# Shaping a minibinder against an MmcQ/YjbR family protein

The starting design is a helical minibinder of 70 residues that rests its first and third helices against the target, an MmcQ/YjbR family DNA-binding protein from Bacteroidota. Every structure and effect on binding here is a computed estimate, presumably reasonable but never measured.

Target sequence: MISVEMARQATLSLPQAEEYRHFHLPAFRVNKKIFATIHEDKNFMMVKLSLIDQSVFCSFNKGIIFPVPGGWGRHGSTFIDLKKVKKNLFKDALTTAWKNVAGPKLVAKYFSDRHSM

Starting design: SITTEEFLRYLLEDLREFVEDESEKHGVPPEIKLAMVDRMGEYARENRLSKEQMERLSERLIDLFDEMFQ

In silico complex, binder last:
């Protein structure tokens, strides 16, 4: 179980992640590209995943991680149920979404720094 | 609470970003589809569409774009 505040803080810990308001929701971007939104009223986090990553996360985590209904979901928008998800799975999905907007240079630096810890 | 106008602005922003990203992936110019997004916005304002109607229209537009990218 991940609280909304824990989800917000985990997201802001990612390099160059910025919070802003999107549909009056907390939303997060790197270099002006949105990768996550918190839907506080449902206790969901929406993350943008590649189609391959979405398929993997959704297939192995049915009922916890699932596509947004409709056309947005067909193009990678994915809900995470914060009440059901375990911390490690949440961080994996969130970091995967961040990697799609961060670019390879920033990703390589991020994982290099974490390896030296 | 979000107003209908604010909702429309955010929806159009999302649609524009979608068109730009998908056009880049397919190696095609985005201008025609961006114009279609603009026309959707004009139609929604002129006809005072509800948020639900705007969502339904956006879904039909995404379906059309998917067909155009194939």
């Amino acid at each position: 179980m991940i609280s909304v505040e824990m989800a917000r803080q985990a997201t802001l810990s990612l390099p160059q992640a910025e919070e802003y308001r999107h549909f009056h929701l907390p939303a997060f971007r790197v270099n002006k590209k949105i990768f996550a939104t918190i839907h506080e009223d449902k206790n969901f986090m929406m993350v943008k995943l590649s189609l391959i990553d979405q398929s993997v996360f959704c297939s192995f985590n049915k009922g916890i991680i699932f596509p947004v209904p409709g056309g947005w979901g067909r193009h990678g928008s994915t809900f995470i149920d914060l009440k059901k998800v375990k911390k490690n799975l949440f961080k994996d999905a969130l970091t995967t979404a961040w990697k799609n907007v961060a670019g390879p240079k920033l990703v390589a630096k991020y994982f290099s720094d974490r390896h030296s810890m | 609470s979000i107003t209908t106008e604010e909702f429309l602005r955010y929806l159009l922003e999302d649609l524009r970003e979608f068109v730009e990203d998908e056009s880049e992936k397919h190696g095609v110019p985005p201008e025609i589809k961006l114009a279609m997004v603009d026309r959707m916005g004009e139609y929604a304002r002129e006809n005072r569409l509800s948020k639900e109607q705007m969502e339904r229209l956006s879904e039909r537009l995404i379906d059309l774009f998917d067909e155009m990218f194939q």

Near the binder's N-terminus, Ile2, Glu6, Phe7 and Tyr10 meet the target's His22, Phe23 and His24. Further along helix 1, Asp14, Leu15 and Phe18 gather around target Trp72, while Glu17 and Asp21 form salt bridges with target Lys48 and Lys33, respectively. From helix 3, Glu59, Ile62, Asp63 and Asp66 cover the target's stretch from Gly70 to His75.

Each mutant makes its swaps in the binder, building on the best design so far, and is judged against that design.

## 1. What does Asp14Trp do?

Result: Asp14Trp is predicted to impair binding, so the starting design stays. In helix 1, the aspartate hydrogen-bonds to target His22 and lies against target Trp72. The mutant cannot be placed reliably on the target, perhaps because a bulky indole does not fit a site that suits a short polar group.

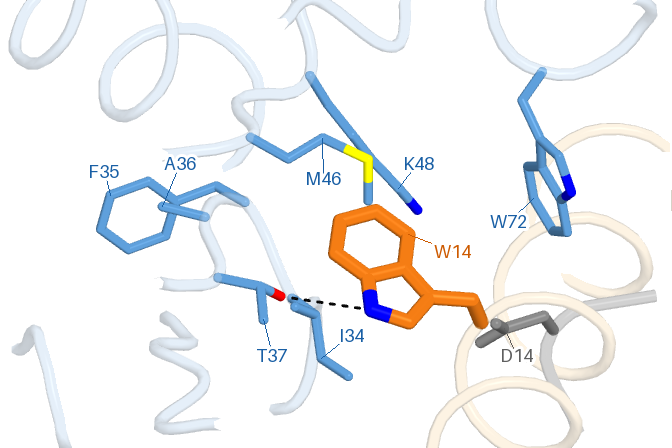
Asp14Trp, with the old side chain in gray, the new one in orange and target residues, including Ile34, Lys48 and Trp72, in blue. Only one of the repeated predictions is pictured each time, with dashes for its possible hydrogen bonds; only those that persist from model to model count as bonds in the text.

## 2. How does Phe18Leu fare?

Result: Phe18Leu is predicted to boost binding greatly and is carried forward. Leucine keeps this helix 1 position in contact with target Trp72 and His75. Target His75 also gains a hydrogen bond from binder Glu22 and closer contact with binder Asp66. The smaller hydrophobic side chain may let both helices settle around that histidine.

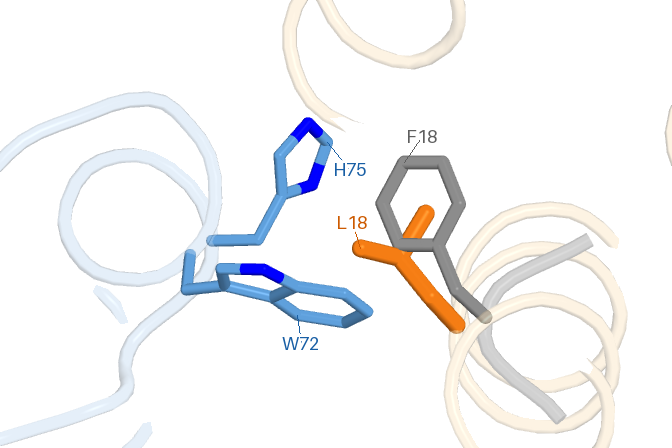
Phe18Leu beside target Trp72 and His75.

## 3. What comes of Glu17Gln?

Result: Glu17Gln scores far above the best design so far and is kept. This helix 1 residue gives up its salt bridge with target Lys48, lies against target Lys33 and Ile34, and hydrogen-bonds to the latter's backbone. An amide can both donate and accept hydrogen bonds, which probably suits this strand better than a charged group does.

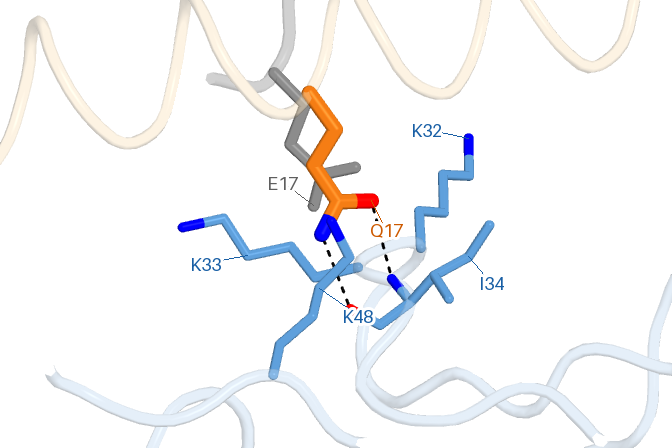
Glu17Gln with target Lys32, Lys33, Ile34 and Lys48.

## 4. What about Glu24Arg + Ile62Glu?

Result: The pair is predicted to be very harmful and is dropped. Before the swaps, Glu24 in helix 1 forms a salt bridge with target Lys33, and Ile62 in helix 3 sits against target Gly71 and Trp72. Afterward, no dependable arrangement emerges. Arginine could repel the lysine, and glutamate could bury a charge beside the tryptophan, but their effects cannot be separated.

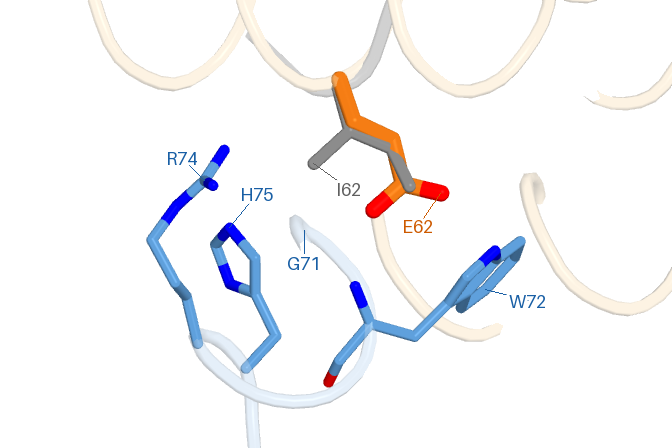
Ile62Glu near target Gly71, Trp72, Arg74 and His75, with the mutant laid onto the earlier design's pose.

## 5. What follows from Glu13Lys?

Result: Glu13Lys is predicted to weaken binding sharply, so glutamate stays. From helix 1, it hydrogen-bonds to target Tyr20 and forms a salt bridge with target Arg21. Lysine instead ends up near the positive charge of target Arg29. The binder shifts, its Tyr10 and Asp14 lose bonds to target Arg21, and its Gln17 no longer rests against target Ile34. Repulsion from this basic patch is a likely cause.

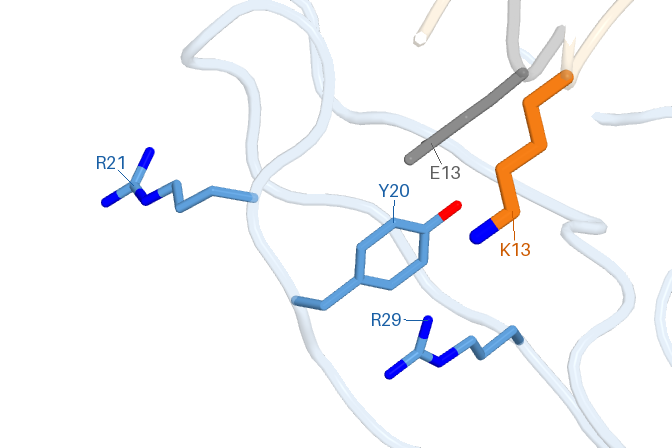
Glu13Lys among target Tyr20, Arg21 and Arg29.

## 6. How does Tyr10Asp + Lys51Pro compare?

Result: This mutant is predicted to improve binding, and both swaps are carried forward. In helix 1, tyrosine touches target Arg21 and shares a backbone hydrogen bond with it. Aspartate instead meets target His22 and Phe23 and hydrogen-bonds to the latter's backbone. Binder Ile2 and Phe7 gain contact with target Phe23, and binder Glu6 bonds to target His24, although binder Glu13 and Asp14 lose salt bridges with target Arg21.

Position 51, in helix 3, has no lasting target contact before or after. The aspartate has the more visible role, but neither swap is tested alone.

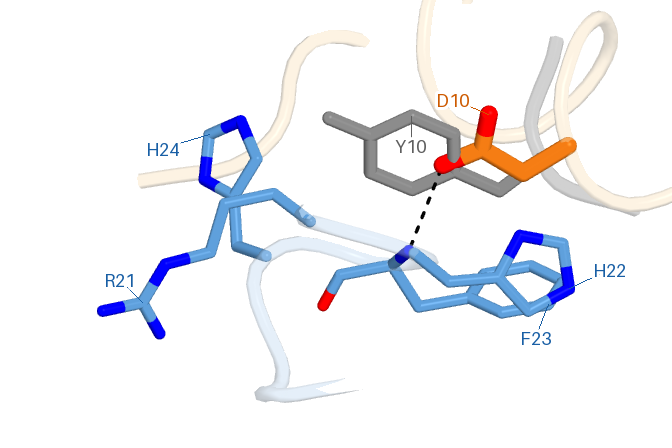
Tyr10Asp alongside target Arg21, His22, Phe23 and His24.

## 7. What happens with Glu6Gln + Asp10Trp?

Result: Together these helix 1 swaps are predicted to diminish binding greatly, and neither is kept. Glutamine loses the hydrogen bond to target His24. Tryptophan touches target Arg21 and Phe23 but lacks aspartate's bond to the backbone. Binder Ile2 also parts from target His24, and binder Glu13 and Asp14 loosen from target His22. Added bulk seems a poor substitute for these polar links, though either swap could be responsible.

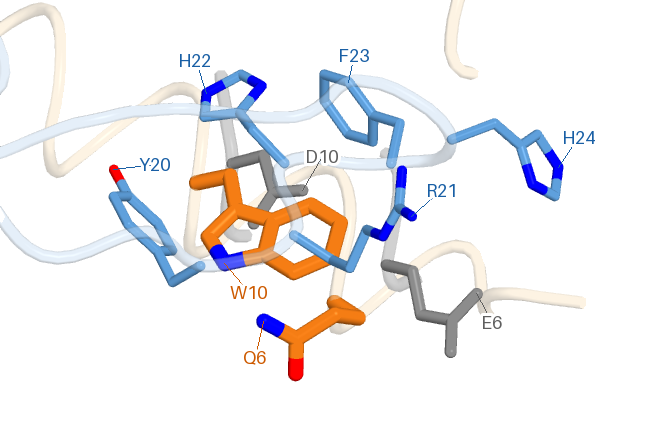
Glu6Gln + Asp10Trp beside the target's stretch from Tyr20 to His24.

## 8. What is the effect of Glu59Met?

Result: Glu59Met scores below the best design so far and is set aside. In helix 3, glutamate lies over target Gly70 and hydrogen-bonds to the backbone of target Gly71, whereas methionine only grazes target Trp72. That bonded glycine begins a helix, where exposed backbone NH groups often welcome a carboxylate, which may explain the preference.

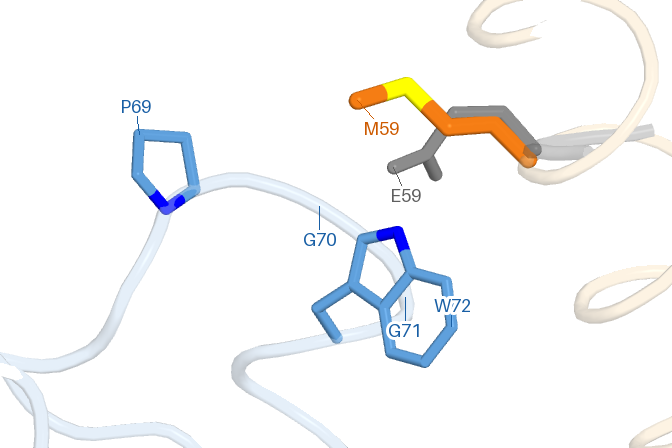
Glu59Met with target Pro69, Gly70, Gly71 and Trp72.

## 9. How does Thr3Ser + Thr4Pro turn out?

Result: The mutant is predicted to impair binding severely and is discarded. Neither threonine, at the junction of the opening loop and helix 1, holds a steady contact with the target, yet the mutant's placement becomes uncertain. Contacts do not explain this, though the start of the helix may be disturbed.

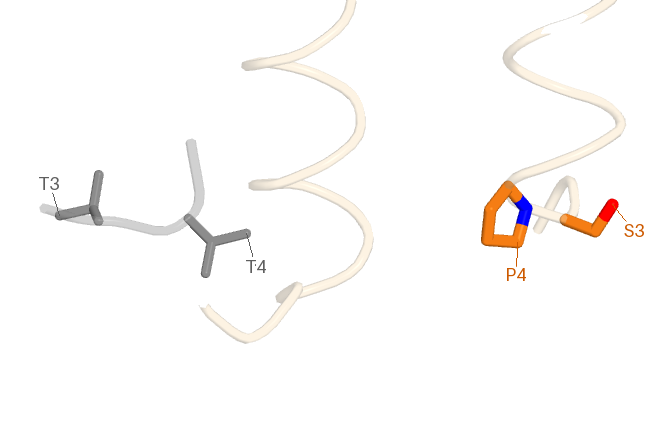
Thr3Ser + Thr4Pro laid onto the earlier design's pose, with no target residue near enough to draw.

## 10. What does Glu13Phe change?

Result: Glu13Phe is predicted to be very harmful, and glutamate remains. Its hydrogen bond to target Tyr20 and contact with target His22 give way to a ring against target Met46. The binder moves, separating its Leu15 from target Trp72 and its Glu59 and Ile62 from target Gly71. Together with the lysine mutant, this suggests that Glu13 helps hold helix 1 in register.

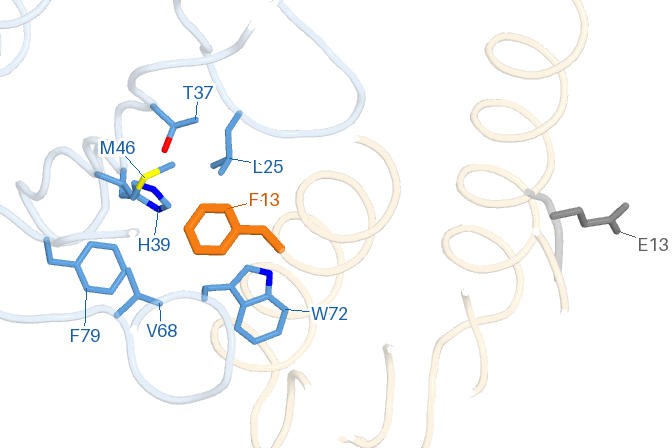
Glu13Phe near target Met46, Trp72 and Phe79, with the old binder laid onto the new pose.

## 11. Where does Ser58Ala lead?

Result: Ser58Ala is predicted to be harmless but brings no clear gain, so serine stays. Either side chain at this helix 3 position only brushes target Trp72, which may be why the hydroxyl matters little. Binder Leu11 gains contact with that tryptophan without evident benefit.

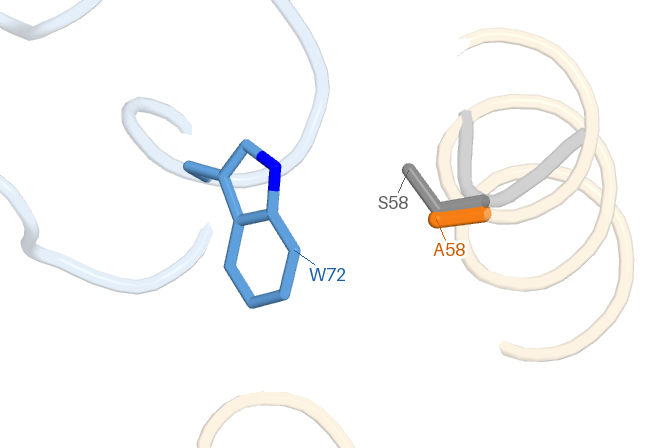
Ser58Ala next to target Trp72.

## 12. How does Ile2Leu fare?

Result: Ile2Leu scores about level with the best design so far and is not adopted. Both residues reach from the binder's opening loop to target Phe23 and His24. These rings apparently accept either branching pattern in a hydrophobic side chain of this size.

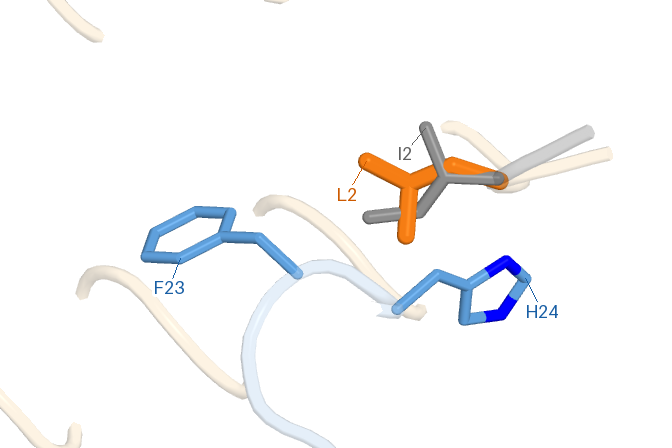
Ile2Leu beside target Phe23 and His24.

## 13. What comes of Glu6Ala + Phe7Met?

Result: These helix 1 swaps are predicted to weaken binding greatly and are dropped. Methionine preserves the contact with target Phe23, but alanine cannot hydrogen-bond to target His24. Binder Glu13 also loses its hold on target Tyr20 and His22. Both mutants that remove Glu6 fare badly, which hints at its value, but each carries another swap.

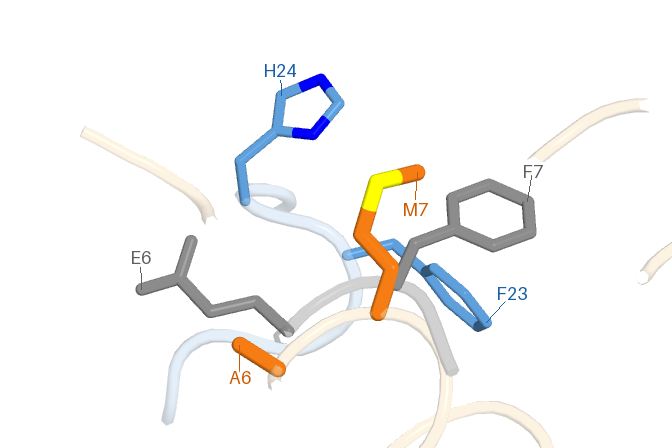
Glu6Ala + Phe7Met with target Phe23 and His24.

## 14. What about Gln17Ile + Glu59Leu?

Result: The pair scores far below the best design so far and is not kept. It removes hydrogen bonds from helix 1 to the backbone of target Ile34 and from helix 3 to that of target Gly71. Isoleucine merely skims target Ile34 and Lys48, as leucine does target Gly71 and Trp72. Binder Ile2 and Glu6 also let go of target His24, and binder Glu13 loses its bond to target Tyr20. Losing either backbone anchor may loosen the wider interface.

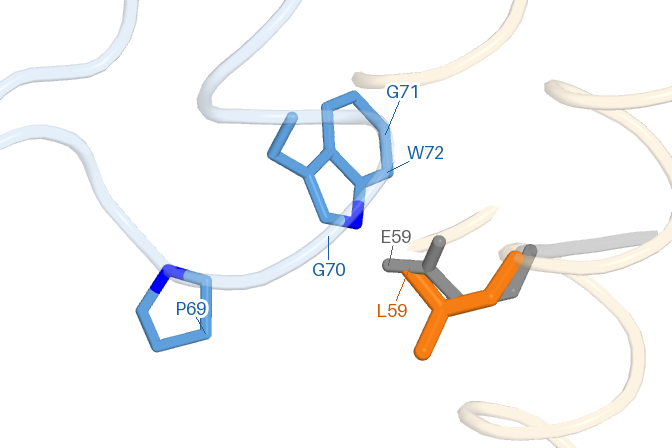
Glu59Leu near target Pro69, Gly70, Gly71 and Trp72.

## 15. What does Ile2His do?

Result: Ile2His is predicted to diminish binding, so isoleucine stays. It nestles against target Phe23 and His24, while histidine finds no lasting partner. Since leucine is tolerated, this loop position appears to need hydrophobic character more than one exact shape.

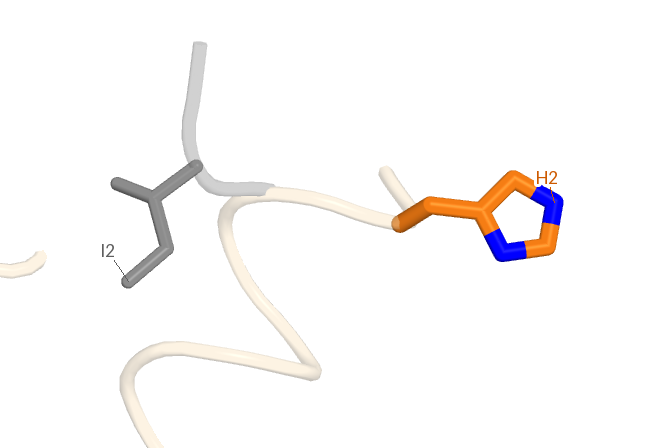
Ile2His, with the old binder laid onto the new pose and no target residue close enough to draw.

## 16. What happens with Asp14Thr + Gln17Ala?

Result: This mutant is predicted to be very harmful and is set aside. In helix 1, Asp14 hydrogen-bonds to target His22 and touches target Trp72, while Gln17 bonds to the backbone of target Ile34. With both replaced, the binder has no trustworthy position on the target. Loss of these polar anchors is a plausible cause, though each swap's share is unknown.

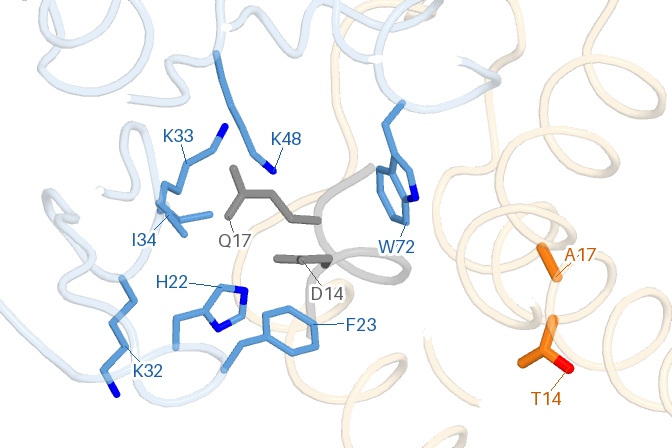
Asp14Thr + Gln17Ala laid onto the earlier design's pose, near target His22, Lys33, Ile34 and Trp72.

## 17. How does Leu18Ile + Glu59Pro compare?

Result: The combination is predicted to impair binding severely and is dropped. In helix 1, isoleucine still meets target Trp72 and His75, and binder Leu11 gains contact with the tryptophan. Proline loses glutamate's links to target Gly70 and Gly71 and may distort helix 3. That would fit the other swaps at position 59, but isoleucine could also contribute.

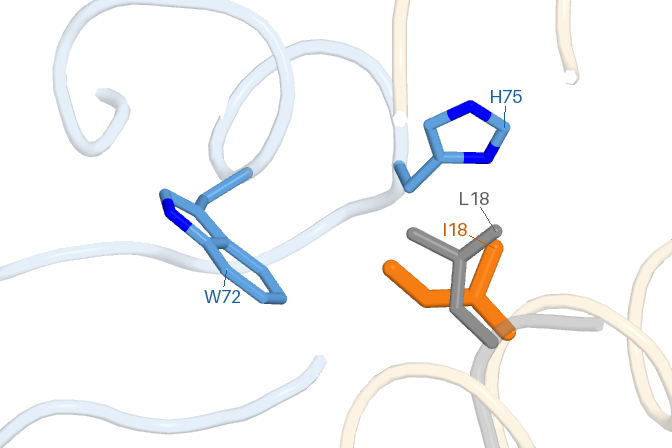
Leu18Ile beside target Trp72 and His75.

## Which design comes out best?

The best design carries Tyr10Asp + Glu17Gln + Phe18Leu + Lys51Pro. It is predicted to bind far better than the starting design, and its interface is modelled with confidence.

Final design: SITTEEFLRDLLEDLRQLVEDESEKHGVPPEIKLAMVDRMGEYARENRLSPEQMERLSERLIDLFDEMFQ

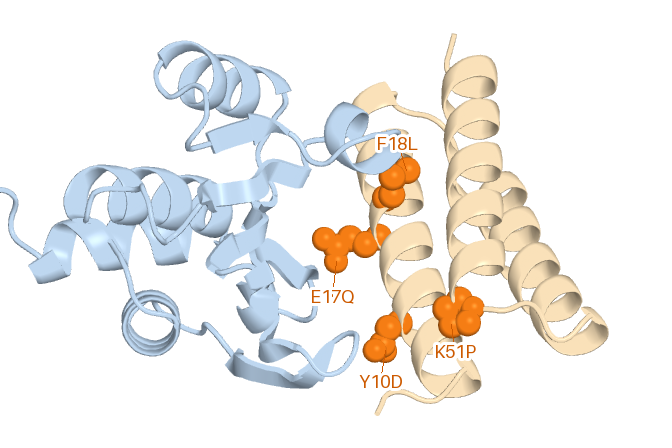
The whole final complex, with the target in pale blue, the binder in pale orange and side chains that differ from the start as orange spheres.

## What does this target want from a binder?

The predictions favor hydrophobic cover for two aromatic patches. Binder Leu15, Leu18 and Ile62 surround target Trp72, with leucine much preferred to phenylalanine at position 18. Binder Ile2, Phe7 and Leu11 cover target Phe23, and leucine serves about equally well at position 2.

They also favor polar side chains that reach the target's backbone: binder Gln17 to target Ile34, binder Glu59 to target Gly71 and, less certainly because it is never tested alone, binder Asp10 to target Phe23. Acidic side chains complete the modelled interface. Binder Glu6, Glu13 and Asp14 hydrogen-bond to target His24, Tyr20 and His22, respectively. Binder Asp21 pairs with target Lys33, binder Glu22 with target His75, and binder Asp63 and Asp66 with target Arg74, although no mutant probes these last positions.

The predictions argue against lysine or phenylalanine at binder position 13, tryptophan at 14, histidine at 2 and nonpolar residues at 59. Paired swaps also suggest caution with a positive charge at 24, a negative charge at 62 and proline at the start of helix 1.